# Designing a minibinder for an HTH araC/xylS-type protein

The target is a bacterial HTH araC/xylS-type domain-containing protein.

Target sequence: MDGIAIGTDVVGEGKGAGRHPDSKLDGQAPTPTSGLPQARLQRVTQHIQSNLHRGLPLAELSAVVNMSPYHFARLFKRSTSVPPHRFVVRQRIDAAATLLTDPEWSIQAIAKAVGFRRASHFTNTFRRITGATPSVYRNRRRGK

Starting binder sequence: MEVEYIKLDGYYLIVEVKTEDGKELEGKAEIDSPDDFDYESGDVEVEYDGKKYEIMLALKRKDGKLYVRYDIDEIQ

In silico complex, binder last:
Amino acid sequence: MDGIAIGTDVVGEGKGAGRHPDSKLDGQAPTPTSGLPQARLQRVTQHIQSNLHRGLPLAELSAVVNMSPYHFARLFKRSTSVPPHRFVVRQRIDAAATLLTDPEWSIQAIAKAVGFRRASHFTNTFRRITGATPSVYRNRRRGK
Amino acid sequence: MEVEYIKLDGYYLIVEVKTEDGKELEGKAEIDSPDDFDYESGDVEVEYDGKKYEIMLALKRKDGKLYVRYDIDEIQ
């Protein structure tokens, strides 16, 4: 099976509220503020930064600040200008760039340490964000 | 525009979108774990009429169904 189509089972809605039975709770029709309160933003960003090595599903992040996942994602994006998943990926790439300065770390080991399961995905993502593969990035800084 | 559906194809999340004028678009993002049916969030980009749009996805599986909530925003 090369892929899974999720066609007619997709319950989607633009700009916010979904048709998920639990997500149809009208208490989540926000009068939006600019984003997350600063204390909640600080808690979730600290949680992300302390746990980059492992999976950080949206449900876990939203629970840190006691919100439903989708509502959290919207407010997080308003606060940071990026979705939670993209924020996590950027934090991982930044951490990887620091580890690349240590020649004792293999590229594969760095990928695992910052939370990627596949070295190829790490390399592709690192290049997309930084403009260079991890190997090229390392060579420019230390020569190998 | 509206998400029409989502599929996982190998290590790629593919999102099909239909615009108000009936055009169909495809967004694609590489994912890390295609066998993890608990995939809860992702984001893909599409281009339409010279503008970029980001589709933020929140996914939830309940009672054998996949529920998708999403937000589409123009980005620069």

All structures and binding outcomes here are predicted, not measured.

## Trial 1

In what direction, if any, would the binder replacements E40->Y and D43->G move predicted binding?

Sharply downward, and the variant cannot be docked reliably. E40 hydrogen-bonds to the backbone of target A59, while D43 touches target P83, hydrogen-bonds to H85 and forms a salt bridge with R86. Glycine offers none of this, though either replacement could be responsible. The starting design remains the incumbent, the best so far, which only a predicted improvement displaces.

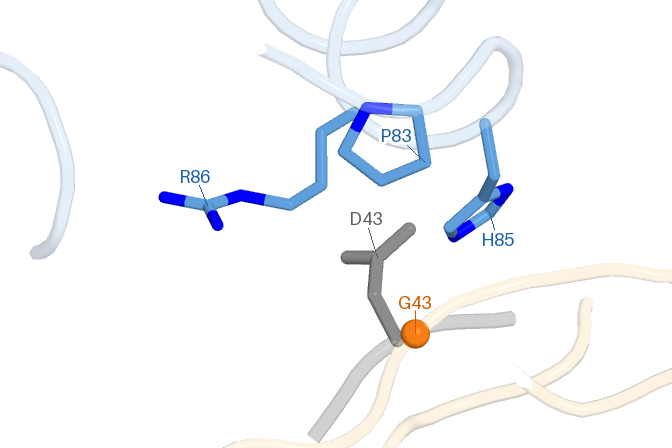
D43->G near target P83, H85 and R86, with the old side chain gray, the new one orange and target residues blue. Each close-up shows one of several predicted models, with close polar atoms joined by dashes; some don't hold up in repeat predictions, and the text doesn't count them.

## Trial 2

Is predicted binding preserved in the G42->R variant?

Preserved and improved, making this the new incumbent. Glycine, on binder strand 4, only grazes target H85, whereas arginine lies against it and hydrogen-bonds to it. That added reach probably helps, although the pose also shifts and binder Y39 gains a backbone hydrogen bond with target L58.

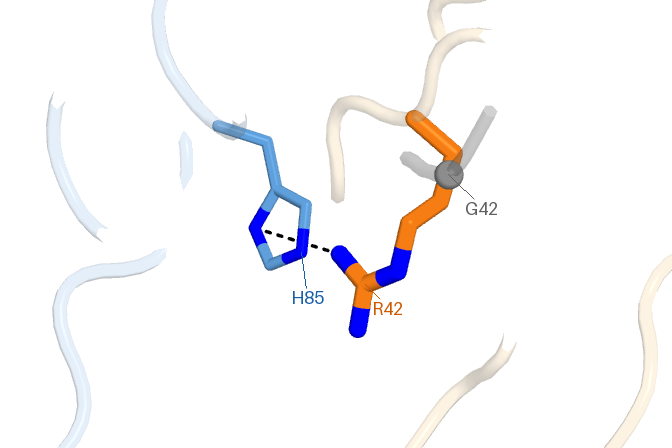
G42->R beside target H85.

## Trial 3

Would Y5->R, D32->L, Y67->N and R69->V make a stronger or a weaker predicted binder?

Far weaker. Binder position 5 loses its packing on target V10. In a binder loop, L32 manages only a backbone hydrogen bond to target R117, giving up aspartate's salt bridge with R118 and hydrogen bond to H121. Binder R42 also loses its hydrogen bond to target H85, so no single cause stands out.

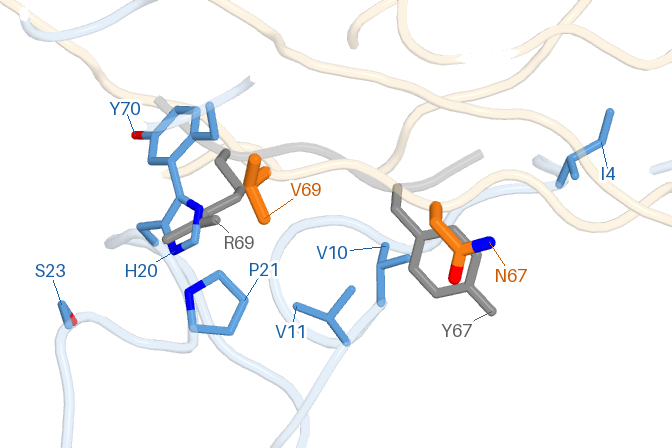
R69->V and Y67->N with target residues including I4, V10, V11 and Y70.

## Trial 4

Do S41->Q and R61->K leave the target bound more firmly in the model than the incumbent does?

Yes, predicted binding is firmer, and both carry forward. On strand 4, glutamine keeps serine's contact with target L58 and reaches further, to P84 and the backbone of H85. Binder K61 brushes target D2 and G3, where arginine has no lasting contact. This trial cannot divide the credit.

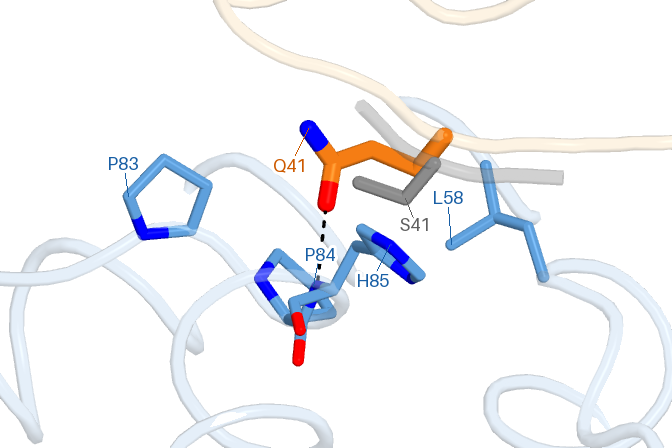
S41->Q among target L58, P83, P84 and H85.

## Trial 5

Which way, if any, would E2->K, I6->V, R42->K and K61->R move predicted binding?

Far downward, with no dependable pose. Binder R42 rests on target H85, while the other positions touch the target lightly at most. Lysine keeps the charge but lacks arginine's flat guanidinium group, a possible explanation that four simultaneous replacements leave unproven.

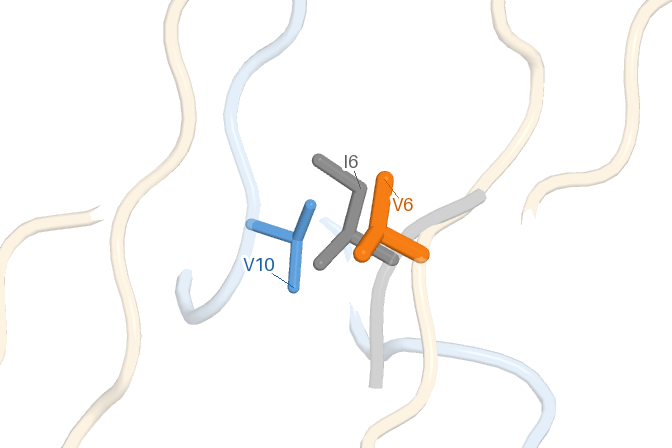
Binder I6->V near target V10.

## Trial 6

Is predicted binding preserved when binder D9 is replaced, as D9->G?

Yes, essentially preserved, so the incumbent stays. Neither residue at this strand 1 position holds a contact with the target, which probably explains why the side chain is dispensable.

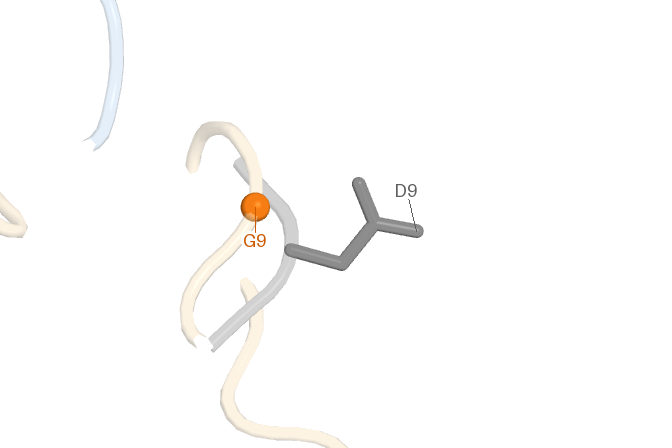
Binder D9->G, with no target residue close enough to draw.

## Trial 7

Would the D71->L variant be a stronger or a weaker candidate in the prediction?

Neither; it seems equivalent and is not kept. On strand 6, aspartate hydrogen-bonds to target Y70 and pairs with R74, while leucine merely skims target E13 and Y70. Those polar bonds appear expendable, or are offset as binder Y70 settles against target V10.

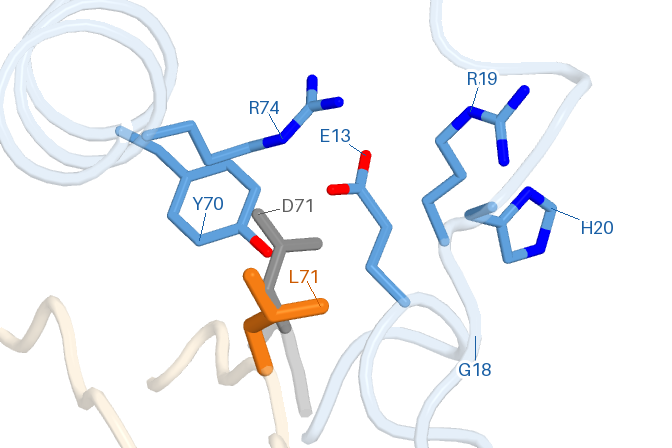
D71->L with target residues including E13, Y70 and R74.

## Trial 8

Do P34->N, E40->D, R42->E and A58->R give a firmer predicted hold than the incumbent has?

No, the modelled hold is far weaker, with no trustworthy pose. In the incumbent, E40 lies on target P57, R42 on target H85 and A58 on target Y70. Shortening the first, reversing the second's charge or crowding the third could each disrupt the fit.

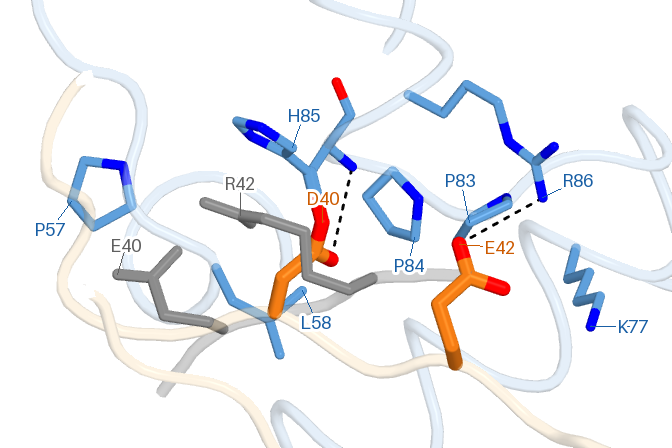
E40->D and R42->E with target residues including P57, L58, H85 and R86.

## Trial 9

In what direction, if any, would the binder replacements G64->F and Y70->W move predicted binding?

No direction; the prediction stays put, as does the incumbent. Binder W70 keeps the backbone hydrogen bond to target Y70 but loses tyrosine's contacts with target K15. Binder F64 adds a backbone bond with target D9, and binder R69 pairs with target E13. Gains and losses may cancel.

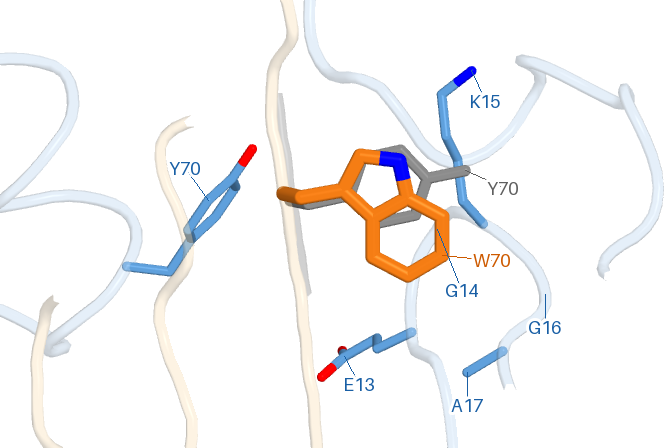
Binder Y70->W with target residues including E13, K15 and Y70.

## Trial 10

Is predicted binding preserved with L8->N and E30->D?

No, it is greatly reduced, and the contacts do not explain why. Binder D30, like glutamate, pairs with target R118 and hydrogen-bonds to H121, while neither residue at position 8 has a steady contact. A polar asparagine might unsettle strand 1, but that is conjecture.

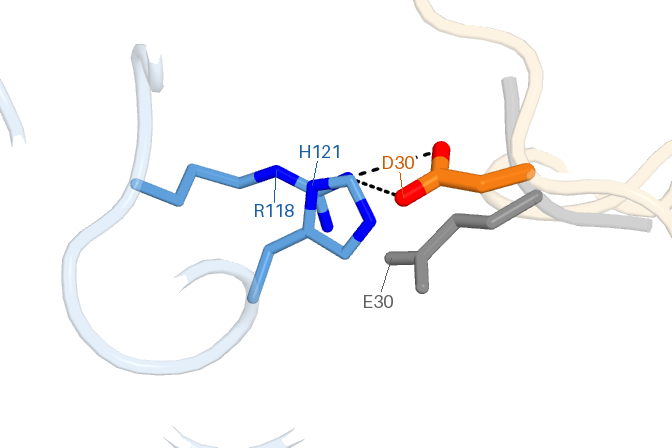
E30->D beside target R118 and H121.

## Trial 11

Would Q41->S make a stronger or a weaker predicted binder?

Neither; it seems equivalent, and Q41 stays. Serine retains the contact with target L58 while losing P84 and the H85 backbone bond. Glutamine's extra reach therefore appears optional, and cannot by itself be credited with the gain in trial 4.

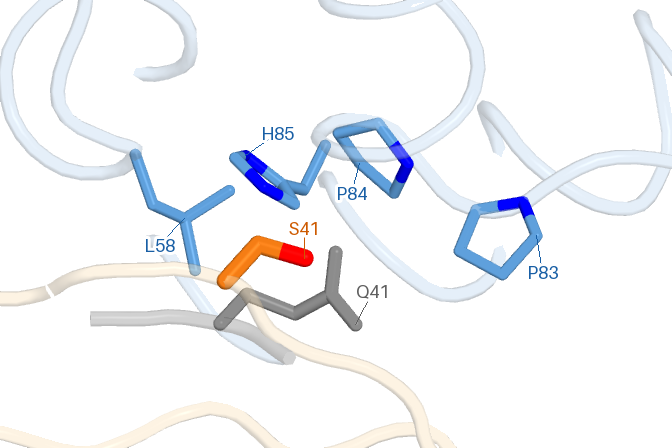
Q41->S among target L58, P83, P84 and H85.

## Trial 12

Do the binder replacements M1->W, D43->E, E54->A and K65->E bind the target more firmly in the model?

No, predicted binding is much less firm. On strand 5, alanine gives up E54's salt bridges with target K77 and R86 and its packing on P83. Binder E43 reaches both basic residues, yet the variant still suffers. Losing E54 is a plausible cause, though it is not isolated.

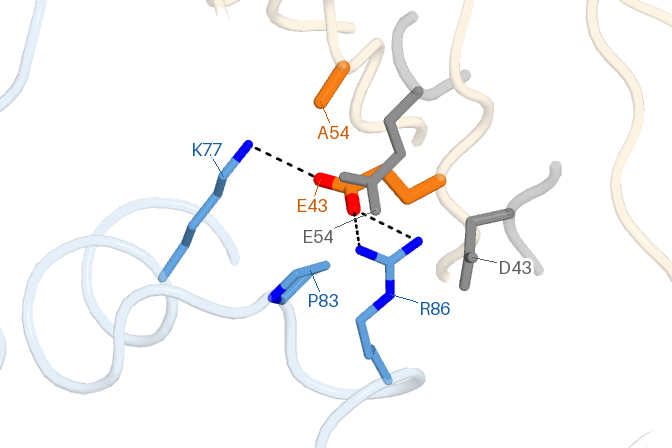
D43->E and E54->A near target K77, P83 and R86.

## Trial 13

Which way, if any, would the binder replacements I6->V, A58->V, K65->T and D71->L move predicted binding?

Upward, and all four enter the incumbent. On strand 5, V58 keeps alanine's contact with target Y70 and adds target L58, plausibly filling a hydrophobic gap. Binder V6, T65 and L71 make only glancing contacts. D71->L alone is neutral in trial 7, so the gain probably needs at least one of the others.

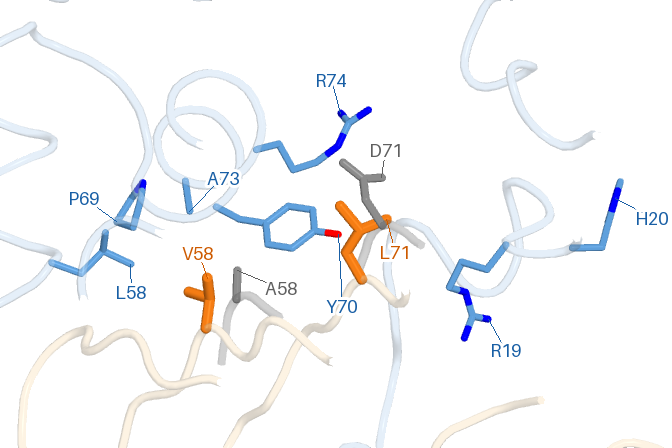
D71->L and A58->V with target residues including L58, Y70 and R74.

## Trial 14

Is predicted binding preserved with L8->Q and R42->L?

No, it is reduced. Binder L42 still lies on target H85, and Q8 only brushes target I4 and A5. Nearby, binder Y39 loses a backbone bond with target A59 and binder E40 leaves target P57. Touching H85 may not be enough, although this is also the second setback involving a polar residue at position 8.

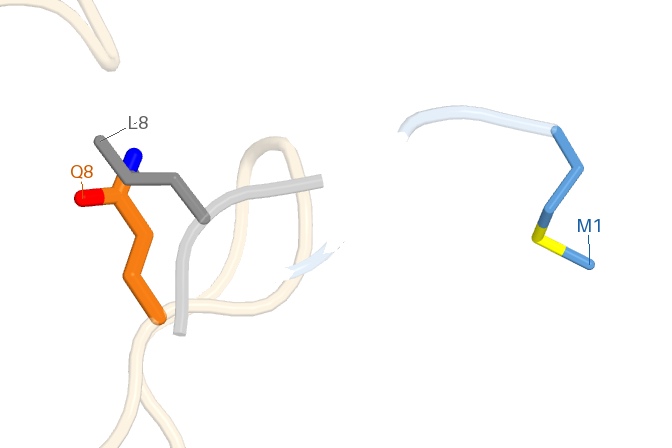
L8->Q near target M1.

## Trial 15

Would E2->Q make a stronger or a weaker predicted binder?

Neither; it seems equivalent and is set aside. Neither side chain at this strand 1 position engages the target consistently, so its charge appears unimportant.

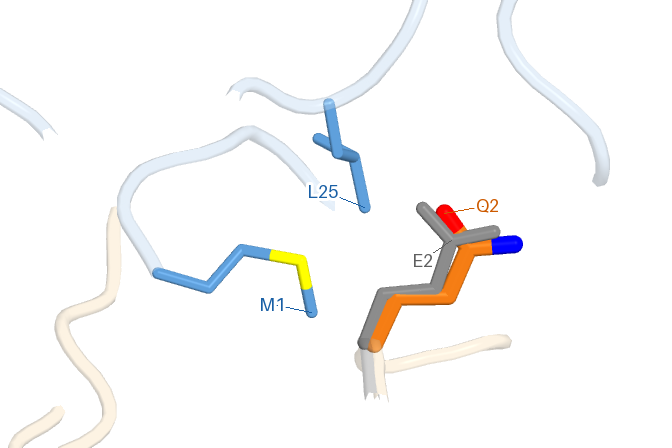
E2->Q near target M1 and L25, with the old binder laid onto the new pose.

## Trial 16

Do D32->Y, E40->Y, D43->K and V68->Y give a firmer predicted hold than the incumbent has?

No, the predicted hold is far weaker, and the pose is unresolved. Binder K43 puts a positive charge where aspartate pairs with target R86, which should repel. Tyrosines also add bulk at position 40, by target P57, and position 68, by target D9, V10 and V11. Any of these could contribute.

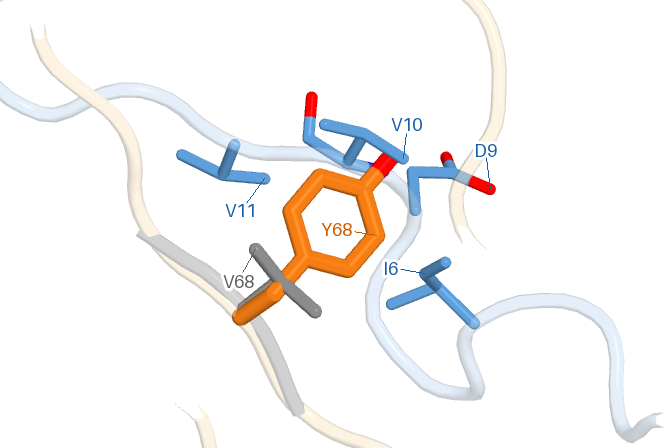
V68->Y near target I6, D9, V10 and V11, with the variant laid onto the earlier design's pose.

## Trial 17

In what direction, if any, would D32->Y alone move predicted binding?

It stays put, and D32 remains. In this incumbent the loop aspartate hardly reaches target R117; tyrosine leans against it without evident benefit. This replacement alone is thus unlikely to explain trial 16.

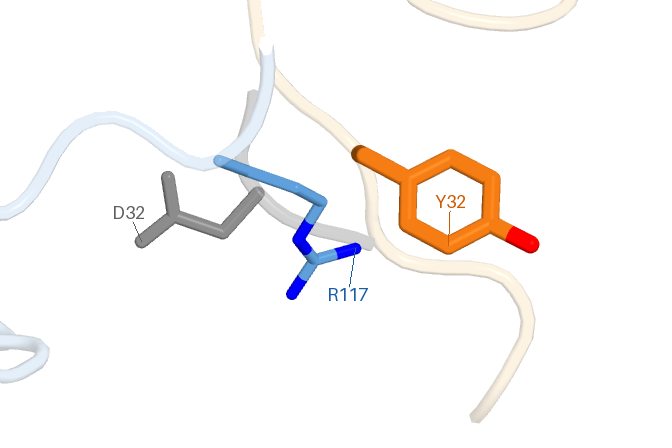
D32->Y beside target R117, with the old binder laid onto the new pose.

## Trial 18

Is predicted binding preserved with E40->K, Q41->R, E45->Q and I72->L?

No, it falls steeply, and no credible pose emerges. Binder Q45 lacks the charge that pairs E45 with target R86, while K40 and R41 make strand 4 more positive. That probably suits this basic target surface poorly, though no replacement is tested separately.

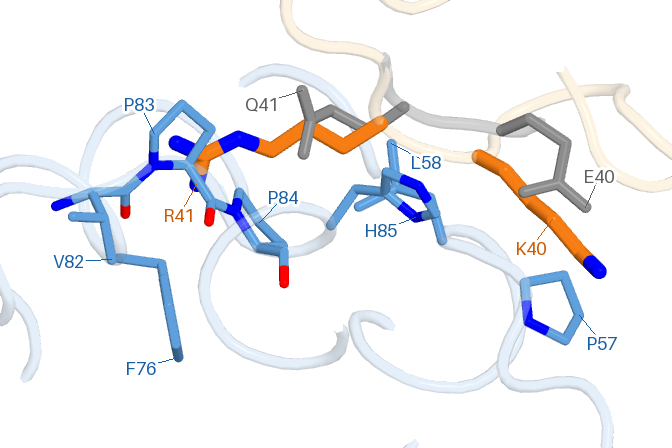
Q41->R and E40->K with target residues including P57, L58, P84 and H85, the variant laid onto the earlier design's pose.

## Trial 19

Would D43->W and M56->D make a stronger or a weaker predicted binder?

Weaker, it seems, and it docks differently. Binder W43 lies against target H85, R86 and V89 but cannot form aspartate's salt bridge. Binder D56 pairs with target K77 yet loses methionine's packing on A73 and R74. The swap suggests that the placement of acidic and nonpolar groups matters.

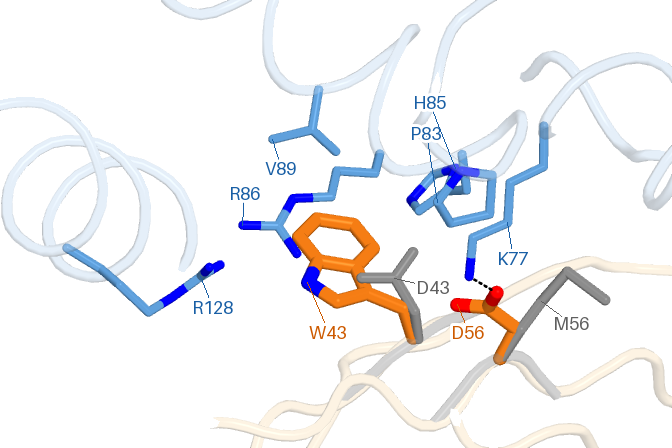
M56->D and D43->W with target residues including K77, P83, H85 and R86, the old binder laid onto the new pose.

## The best design and what the target favors

The best design comes from trial 13 and carries I6->V, S41->Q, G42->R, A58->V, R61->K, K65->T and D71->L. It is predicted to bind far better than the start, with a confidently modelled interface.

Final binder sequence: MEVEYVKLDGYYLIVEVKTEDGKELEGKAEIDSPDDFDYEQRDVEVEYDGKKYEIMLVLKKKDGTLYVRYLIDEIQ

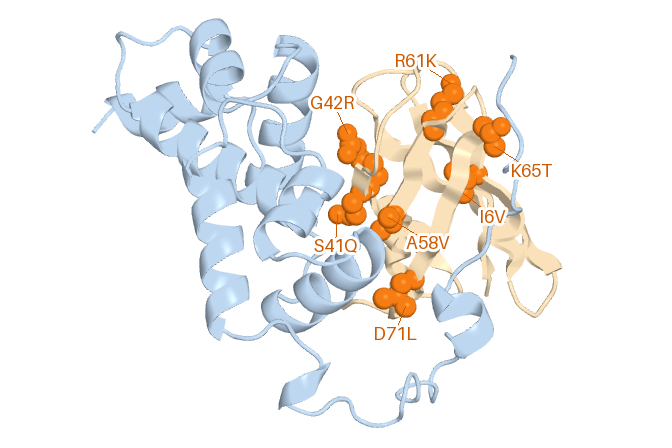
The final complex, with the target pale blue, the binder pale orange and side chains that differ from the start as orange spheres.

The predictions favor a binder sheet that presents acidic groups to the target's basic patch: D43, E45 and E54 for target R86, and E54 and D73 for target K77. They favor nonpolar side chains alongside, with M56 against target A73 and P83, and V58 against target L58 and Y70. Arginine at binder position 42, on target H85, is the only replacement that improves the prediction when made alone. Binder Y39 adds backbone bonds to target L58 and A59, while binder E30 meets target H121.

The predictions tolerate the single replacements tried at binder positions 2, 9, 32, 41 and 71. They disfavor variants that remove acidic groups facing R86, make M56 acidic or L8 polar, or replace E30, E40, R42 or D43. Every such setback involves several replacements, so these are cautions rather than isolated effects.